The starting design was a 68-residue minibinder whose two helices lay against strands and loops of YurK, a putative HTH-type transcriptional regulator from Actinomycetes.

Target sequence: MARDTVKYVAVRDHLRDRISGMGAGEQIPAEPQLCSEYGVSRITVRRAVDDLIRAGVLVREQGRGTFVTEPDYTEEIRETFAGSVMGFYRQQATLGREVTTKVLRNHVTRNPEAAEALALNPADEVIEIERLRYIGGTLHQHVMTYLRASTYPAVLAHDFSHGSLFEFLEKEYGVHLARNDLLVRLDYANAHLAHALRVQEGDAVLAIDSTVFDARDSPVAFGVATHTPAYSQMAFSMRNS

Starting binder sequence: SKLTKSERQLLKLSRGLLRFLQGFLAELEKEAAEHGASKQNRENRATTRQLMSEFRAIIATLEAKAAQ

In silico complex, binder last:
């Protein structure tokens, strides 16, 4: 009993990792072949495969085989644009997904484009936060966020590998975030972004510019989120309010 | 193919998002016709139309590249 459970978990986890290197809609080997490859019983393979089907990673098509699940992007898009001031983290948590974040930079710099978006002089200092966002351990997006450095100094000391930047600003600074203006556009991966997102340099990527405003229509944050095309899900949360 | 694998996936994603936004706009227009347009409804429709225009431009760019 316990020994069979360990075998099935090991096979399931190995198969899950193998699938992560496959394309959506690709067929996995039939169960007899998997038994041969893993050196385990049919019961063990079936349990591992059934577990991945229940997890939504695989889909069984009767008479055709078992396939890597195609993403369903139409159910992932639920953002309420005018009433939502949700960051990506909060949107994914609303959909019941695990988001993890790697913070690459959190420092003061100058950036004329960000300064313009924040209604600052080009020479004014901004906080620059660079993050990678993962859904279920798979890289999803690269996020640059800019804030007025003179207004939000506590941001520099905070670890945003967990939690929402916008929740931190609301709690720490009492900011009421009232509006988020989005611009969806193509951008083109430079060497740094191509490395981070695992795409080719020069590839077109989906970019979303975000300018977040407070209740007085003053800009609070400017951001650029760039998405991986393989697992890109623009999670929009529509709130019935 | 003149599009990279990543660019083909982006085109597929962009088309799916446009279809979703078309349906979302239709629901917002139905709500406005049946119950009157609130401020929130008007803002949602305007934002949805802007996003649709942006995805149409993205799709057109990628389709043009694919045809070269």
């Amino acid at each position: 009993m316990a020994r069979d459970t360990v075998k099935y978990v090991a096979v399931r986890d190995h198969l899950r990792d193998r699938i992560s290197g496959m394309g959506a809609g690709e067929q996995i080997p039939a169960e007899p072949q998997l038994c041969s490859e893993y050196g385990v019983s049919r019961i063990t393979v079936r349990r591992a495969v059934d577990d991945l089907i229940r997890a939504g990673v695989l889909v069984r098509e009767q008479g055709r085989g078992t396939f890597v699940t195609e993403p369903d992007y139409t159910e992932e898009i639920r953002e309420t644009f005018a009433g939502s001031v949700m960051g990506f983290y909060r949107q994914q948590a609303t959909l019941g997904r695990e988001v993890t974040t790697k913070v690459l930079r959190n420092h003061v710099t100058r950036n004329p484009e960000a300064a313009e978006a924040l209604a600052l002089n080009p020479a004014d200092e901004v906080i620059e936060i660079e993050r990678l966002r993962y859904i279920g351990g798979t890289l999803h997006q690269h996020v640059m966020t800019y804030l007025r450095a003179s207004t939000y100094p506590a941001v520099l000391a905070h670890d945003f590998s967990h939690g929402s930047l916008f929740e931190f600003l609301e709690k720490e600074y009492g900011v009421h975030l009232a509006r988020n203006d989005l611009l969806v556009r193509l951008d083109y991966a430079n060497a740094h972004l191509a490395h981070a997102l695992r795409v080719q340099e020069g590839d077109a990527v989906l970019a979303i510019d975000s300018t977040v405003f407070d209740a007085r229509d003053s800009p609070v944050a400017f951001g650029v989120a760039t998405h991986t095309p393989a697992y890109s899900q623009m999670a929009f949360s529509m709130r019935n309010s | 193919s003149k599009l990279t694998k990543s660019e083909r996936q982006l085109l597929k994603l962009s088309r799916g998002l446009l279809r979703f936004l078309q349906g979302f706009l239709a629901e917002l227009e139905k709500e406005a016709a049946e119950h009157g347009a609130s401020k929130q409804n008007r803002e949602n429709r305007a934002t949805t139309r802007q996003l649709m225009s942006e995805f149409r431009a993205i799709i057109a760019t990628l389709e043009a590249k694919a045809a070269q």

On the binder's first helix, L10 rested against target A204, V205 and L206. On the second, E54, F55 and I58 followed the target strand around V184. All structures and binding changes described here were computed, not measured.

## Candidate 1: L13->Y and F55->L

L13, on the first helix, lay against target S232, and F55 covered target V184 and L206. With L13->Y and F55->L, the variant was predicted to bind worse than the start, which remained the running best. No reliable pose emerged, so contacts could not explain the loss.

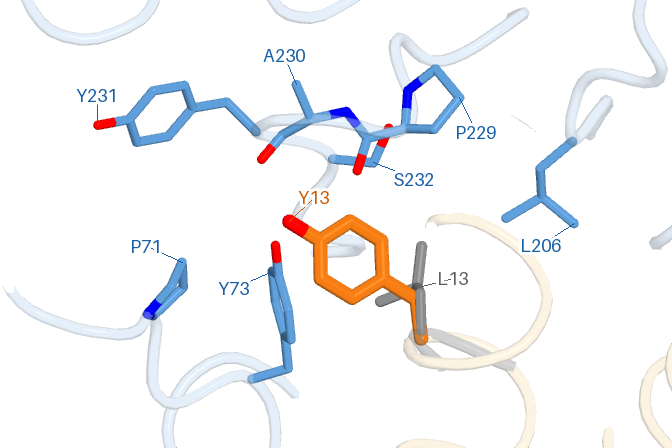
L13->Y overlaid on the earlier pose near target P229 and S232, with the old side chain gray, the new one orange and target residues blue. Dashes in these pictures mark polar contacts in a single prediction; the text counts only contacts that most of the models share.

## Candidate 2: G16->R and E54->D

G16, on the first helix, had no lasting contact, while E54 touched target L183 and hydrogen-bonded to the backbone of target V184. G16->R with E54->D brought a large predicted affinity gain and became the running best.

D54 kept the backbone bond, and R16 found no steady partner. The binder shifted, bonding S6 to the backbone of target A204 and moving T4 and E7 away from target D203. Less repulsion between E7 and that aspartate may have helped, although neither replacement was tested alone.

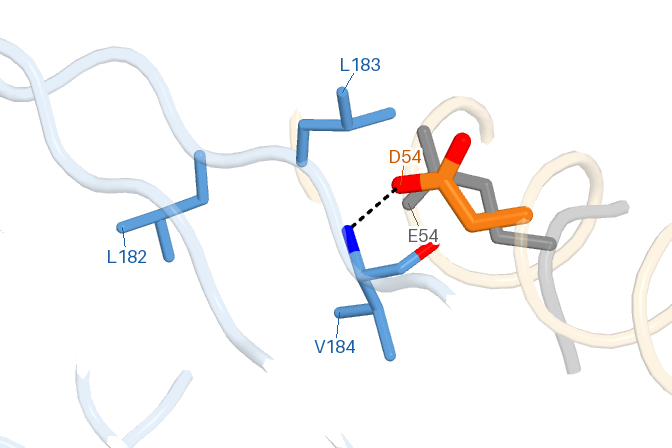
E54->D beside target L182, L183 and V184.

## Candidate 3: L10->K, F20->L and I58->H

L10 sat among target L186, A204, L206 and P229. Further along that helix, F20 met target T74 and I77, while I58 lay along target V184 to L186. With L10->K, F20->L and I58->H, the modelled interaction was severely undermined, and the candidate was dropped. Its placement was uncertain, but putting charged or polar groups against a hydrophobic patch was plausibly costly.

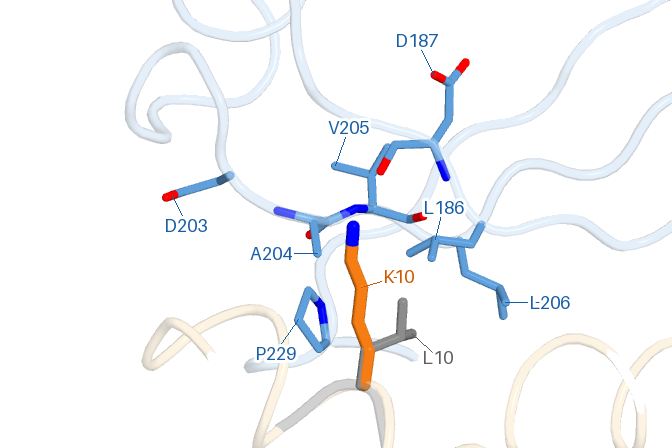
L10->K overlaid on the earlier pose, among target L186, A204 and L206.

## Candidate 4: E7->I and F55->M

E7, early in the first helix, hydrogen-bonded to target Y188, and F55 covered target V184 and L206. E7->I and F55->M left a far weaker predicted binder, which was not kept. There was no dependable pose to inspect. Losing either the glutamate's hydrogen bond or the ring's broad packing surface could have been responsible.

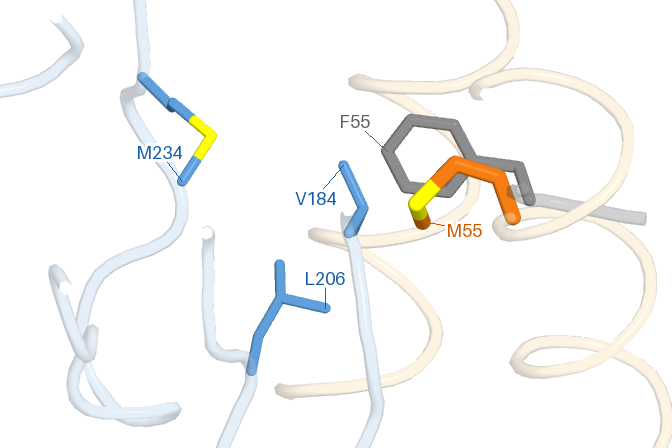
F55->M near target V184, L206 and M234.

## Candidate 5: L13->I and F55->V

L13 only grazed target P229 and S232, whereas F55 rested on target V184 and L206. L13->I with F55->V was expected to make binding far less potent, so the running best stood.

In a shifted pose, I13 reached target S232, Q233 and F236, but V55 had no steady contact and L51 left target F81. Valine was probably too short to fill the ring's place.

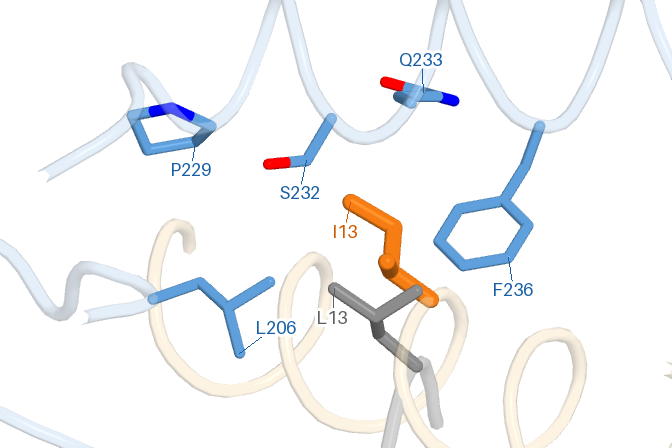
L13->I beside target S232, Q233 and F236.

## Candidate 6: E7->Y, F55->I and L62->V

E7 bonded to target Y188, F55 met target V184 and L206, and L62, late in the second helix, touched target L186. The computed verdict on E7->Y, F55->I and L62->V was a greatly impaired binder, and it was set aside. It could not be placed reliably, though shrinking two hydrophobic side chains may have left the target strands poorly covered.

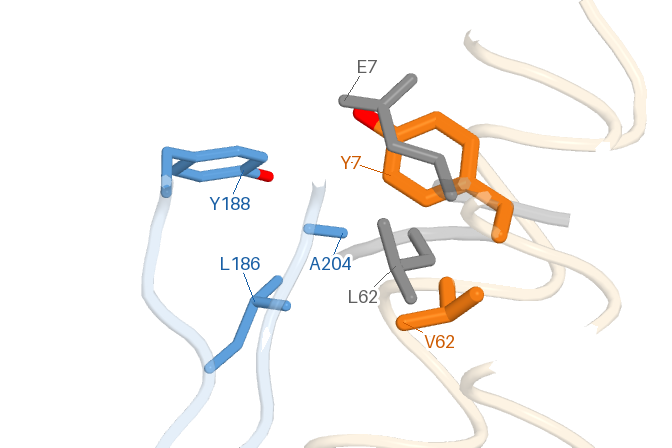
E7->Y and L62->V near target L186, Y188 and A204.

## Candidate 7: S6->Q and Q40->W

S6 nestled against target D203 and bonded to the backbone of target A204. Q40, on the second helix, brushed target A82. The S6->Q and Q40->W variant was predicted to bind far worse than the running best and was discarded.

The binder moved: Q6 retained only target D203, W40 met target S241, and F55 lost target L206. Glutamine may have been too long to reproduce serine's close backbone bond, though the tryptophan could also have contributed.

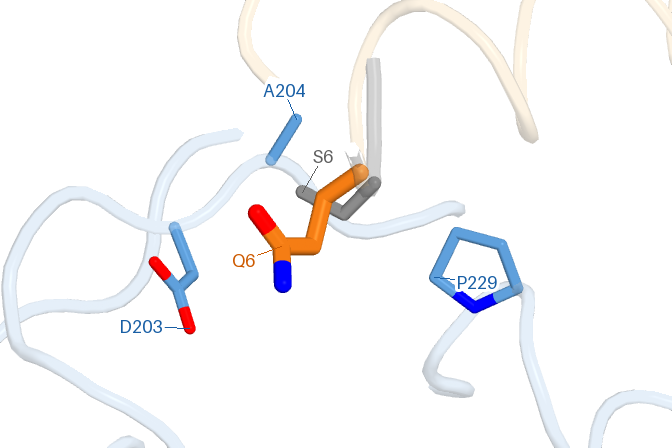
S6->Q near target D203 and A204, with the old binder overlaid on the new pose.

## Candidate 8: Q9->Y and F20->Y

On the first helix, Q9 touched target P229, and F20 touched target T74 and I77. Q9->Y with F20->Y made little difference to predicted affinity, and neither was carried forward.

Y9 had no stable partner, Y20 preserved the old ring's contacts, and a shift brought L13 and L17 onto target Y73. The contact at position 9 seemed dispensable, or was offset by the new packing.

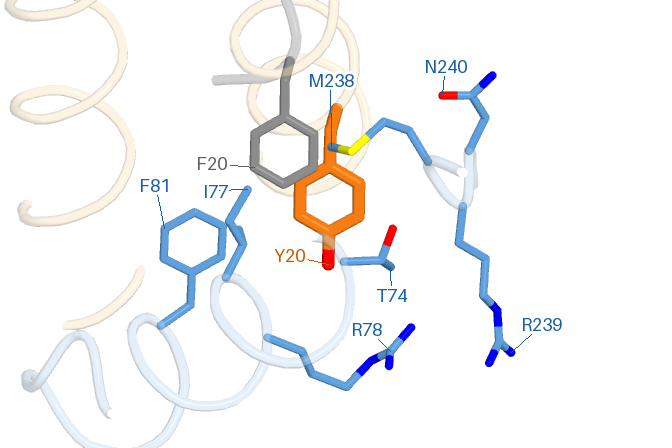
F20->Y near target T74, I77 and F81.

## Candidate 9: L13->A, F24->M and E27->K

Along the first helix, L13 skimmed target P229 and S232, F24 lay on target R78 and A82, and E27 formed a salt bridge with that arginine. L13->A, F24->M and E27->K sharply undermined the predicted interaction and were not retained.

A13 met target Q233, M24 met target T74, and K27 scarcely reached that threonine. The shifted binder lost the S6 backbone bond and returned E7 to the vicinity of target D203. Reversing a salt-bridged charge was one likely cause, inseparable here from the other replacements.

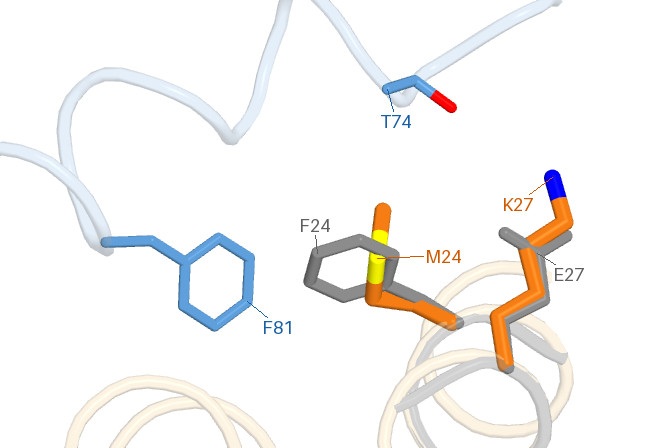
F24->M and E27->K near target T74 and F81, with the old binder overlaid on the new pose.

## Candidate 10: Q9->A, L13->I and K65->Y

Q9 rested on target P229, L13 lightly met target P229 and S232, and K65, near the second helix's end, grazed target Y188. Q9->A, L13->I and K65->Y left a weaker predicted binder, so the running best was unchanged.

A9 and Y65 kept their predecessors' contacts, while I13 had no steady one. These small differences did not clearly explain the decline.

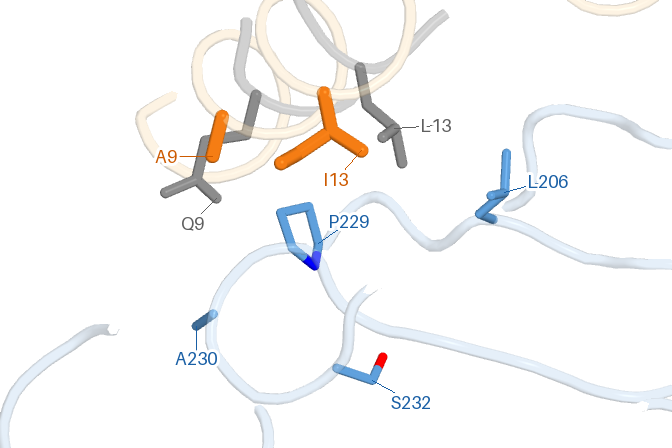
L13->I and Q9->A near target P229, A230 and S232.

## Candidate 11: R16->G, L17->N and F20->Q

Midway along the first helix, R16 had no regular partner, L17 just reached target I77 and L206, and F20 lay on target T74 and I77. R16->G, L17->N and F20->Q were predicted to make binding more potent, and this candidate became the running best.

N17 hydrogen-bonded to the backbone of target S232 and M234. In the shifted pose, Q20, L21 and F24 gathered on target F236. An asparagine amide can both donate and accept hydrogen bonds, so it may have secured the helix to this loop, although its effect was not isolated.

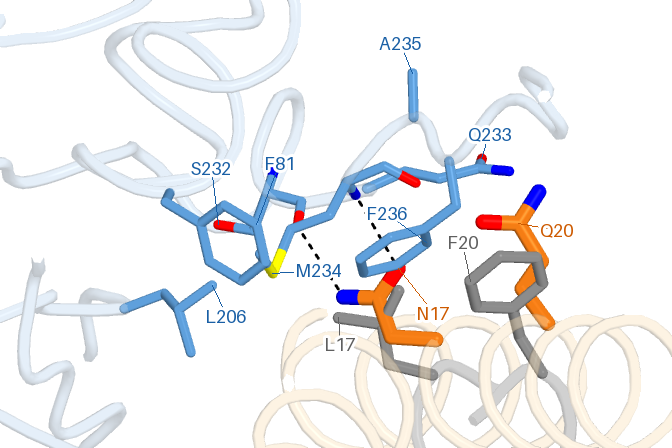
L17->N and F20->Q beside target S232, M234 and F236.

## Candidate 12: N17->F and F24->I

N17 held its backbone bonds to the target loop, and F24 leaned on target F236 and S237. The computed verdict on N17->F with F24->I was a roughly equivalent binder, and the running best stayed.

The pose changed, with F17 against target Y73, I77 and M234, and I24 against target I77 and F81. Hydrophobic packing apparently compensated for the lost hydrogen bonds.

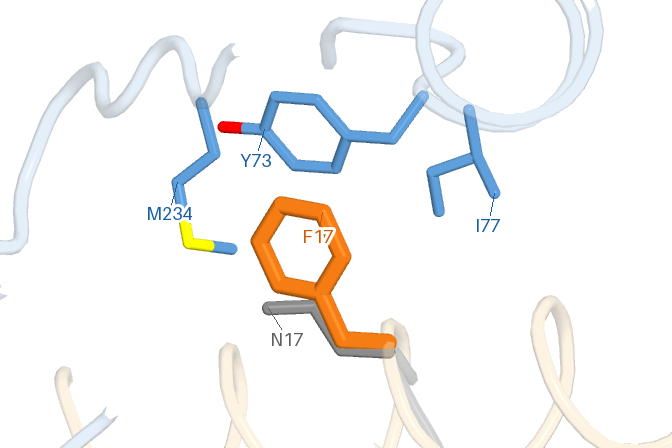
N17->F near target Y73, I77 and M234, with the old binder overlaid on the new pose.

## Candidate 13: S6->Y, T47->Y and F55->Y

S6 bonded to target A204, T47 on the second helix had no persistent contact, and F55 sat among target V184, L206 and M234. The variant with S6->Y, T47->Y and F55->Y was a far worse predicted binder and went no further.

No trustworthy pose resulted. A bulky ring may have crowded position 6, or the added hydroxyl at 55 may have suited its nonpolar surroundings poorly.

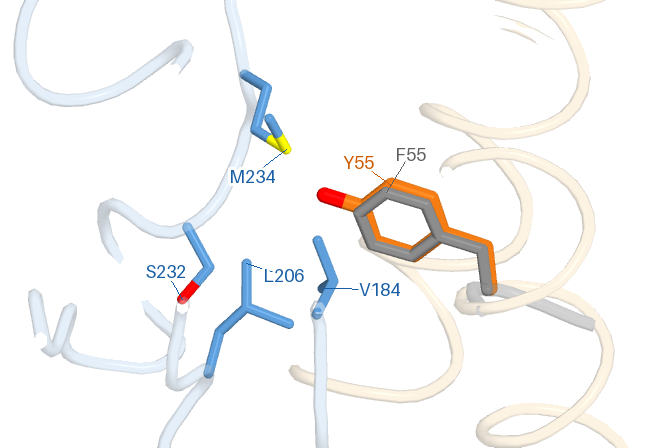
F55->Y overlaid on the earlier pose, among target V184, L206 and M234.

## Candidate 14: Q9->M and Q40->L

Q9 touched target P229, while Q40 had no consistent partner. Q9->M and Q40->L left predicted affinity about the same and were not adopted. M9 met target P229 and A230, and L40 reached target N240. These added contacts were probably too peripheral to matter.

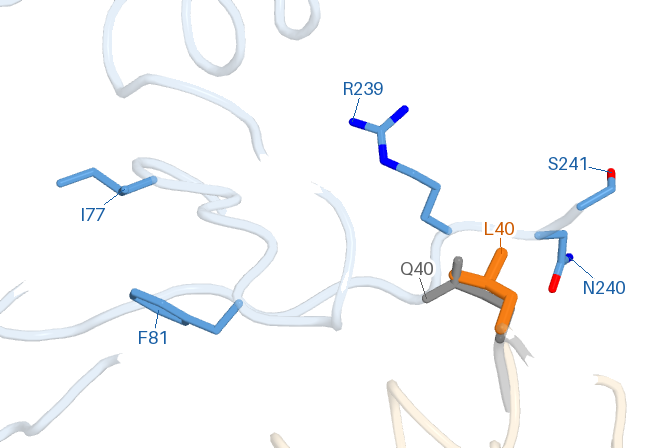
Q40->L near target R239, N240 and S241.

## Candidate 15: Q50->H and D54->L

On the second helix, Q50 brushed target L182, and D54 bonded to the backbone of target V184. With Q50->H and D54->L, the modelled interaction was greatly undermined, and the running best held. The pose was unresolved, but leucine's side chain cannot form that hydrogen bond, which may account for part of the loss.

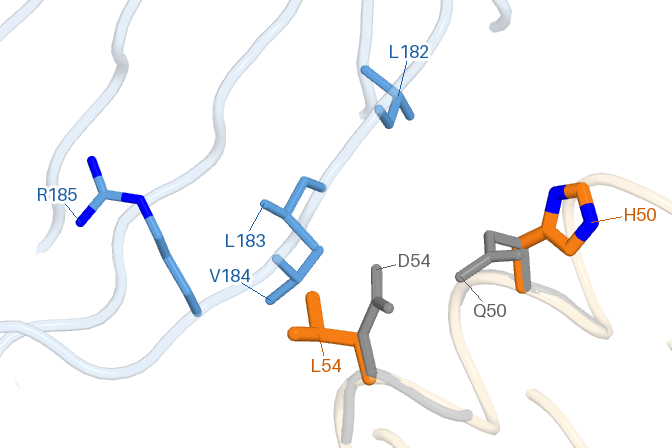
D54->L and Q50->H overlaid on the earlier pose, beside target L182 to R185.

## What the predictions favored

Candidate 11 was the best overall, predicted to bind far better than the start through a confidently modelled interface. With glycine restored at position 16, it differed from the start by L17->N, F20->Q and E54->D.

Final binder sequence: SKLTKSERQLLKLSRGNLRQLQGFLAELEKEAAEHGASKQNRENRATTRQLMSDFRAIIATLEAKAAQ

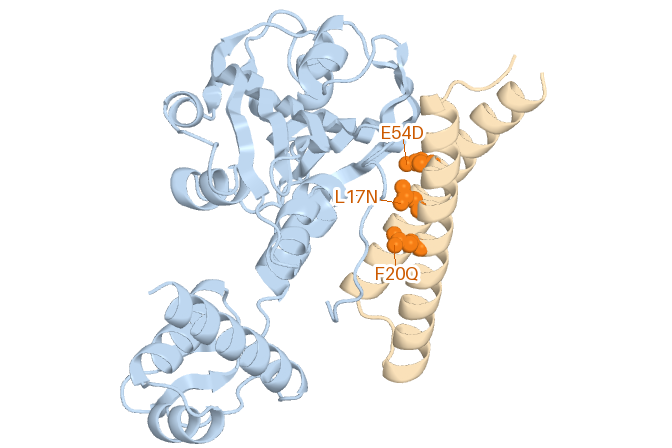
The whole final complex, with the target pale blue, the binder pale orange and side chains that differ from the start as orange spheres.

The predictions favored a hydrophobic core of binder L10, F55, I58 and L62 over target V184, L186, A204 and L206. Around it, short polar side chains bonded to the target backbone, S6 to target A204 and D54 to target V184, while E7 bonded to target Y188. The middle of the first helix allowed alternatives: N17 bonding to the target loop with Q20, L21 and F24 on target F236, or a more hydrophobic arrangement of similar predicted strength. Extra contacts from positions 9 and 40 brought no evident benefit.

The predictions disfavored every candidate that replaced F55, enlarged S6 or replaced E7, as well as those with polar groups at 10 and 58, lysine at 27 or leucine at 54. Each of these came with other replacements, so the best-supported caution was the most often repeated: keep phenylalanine at 55.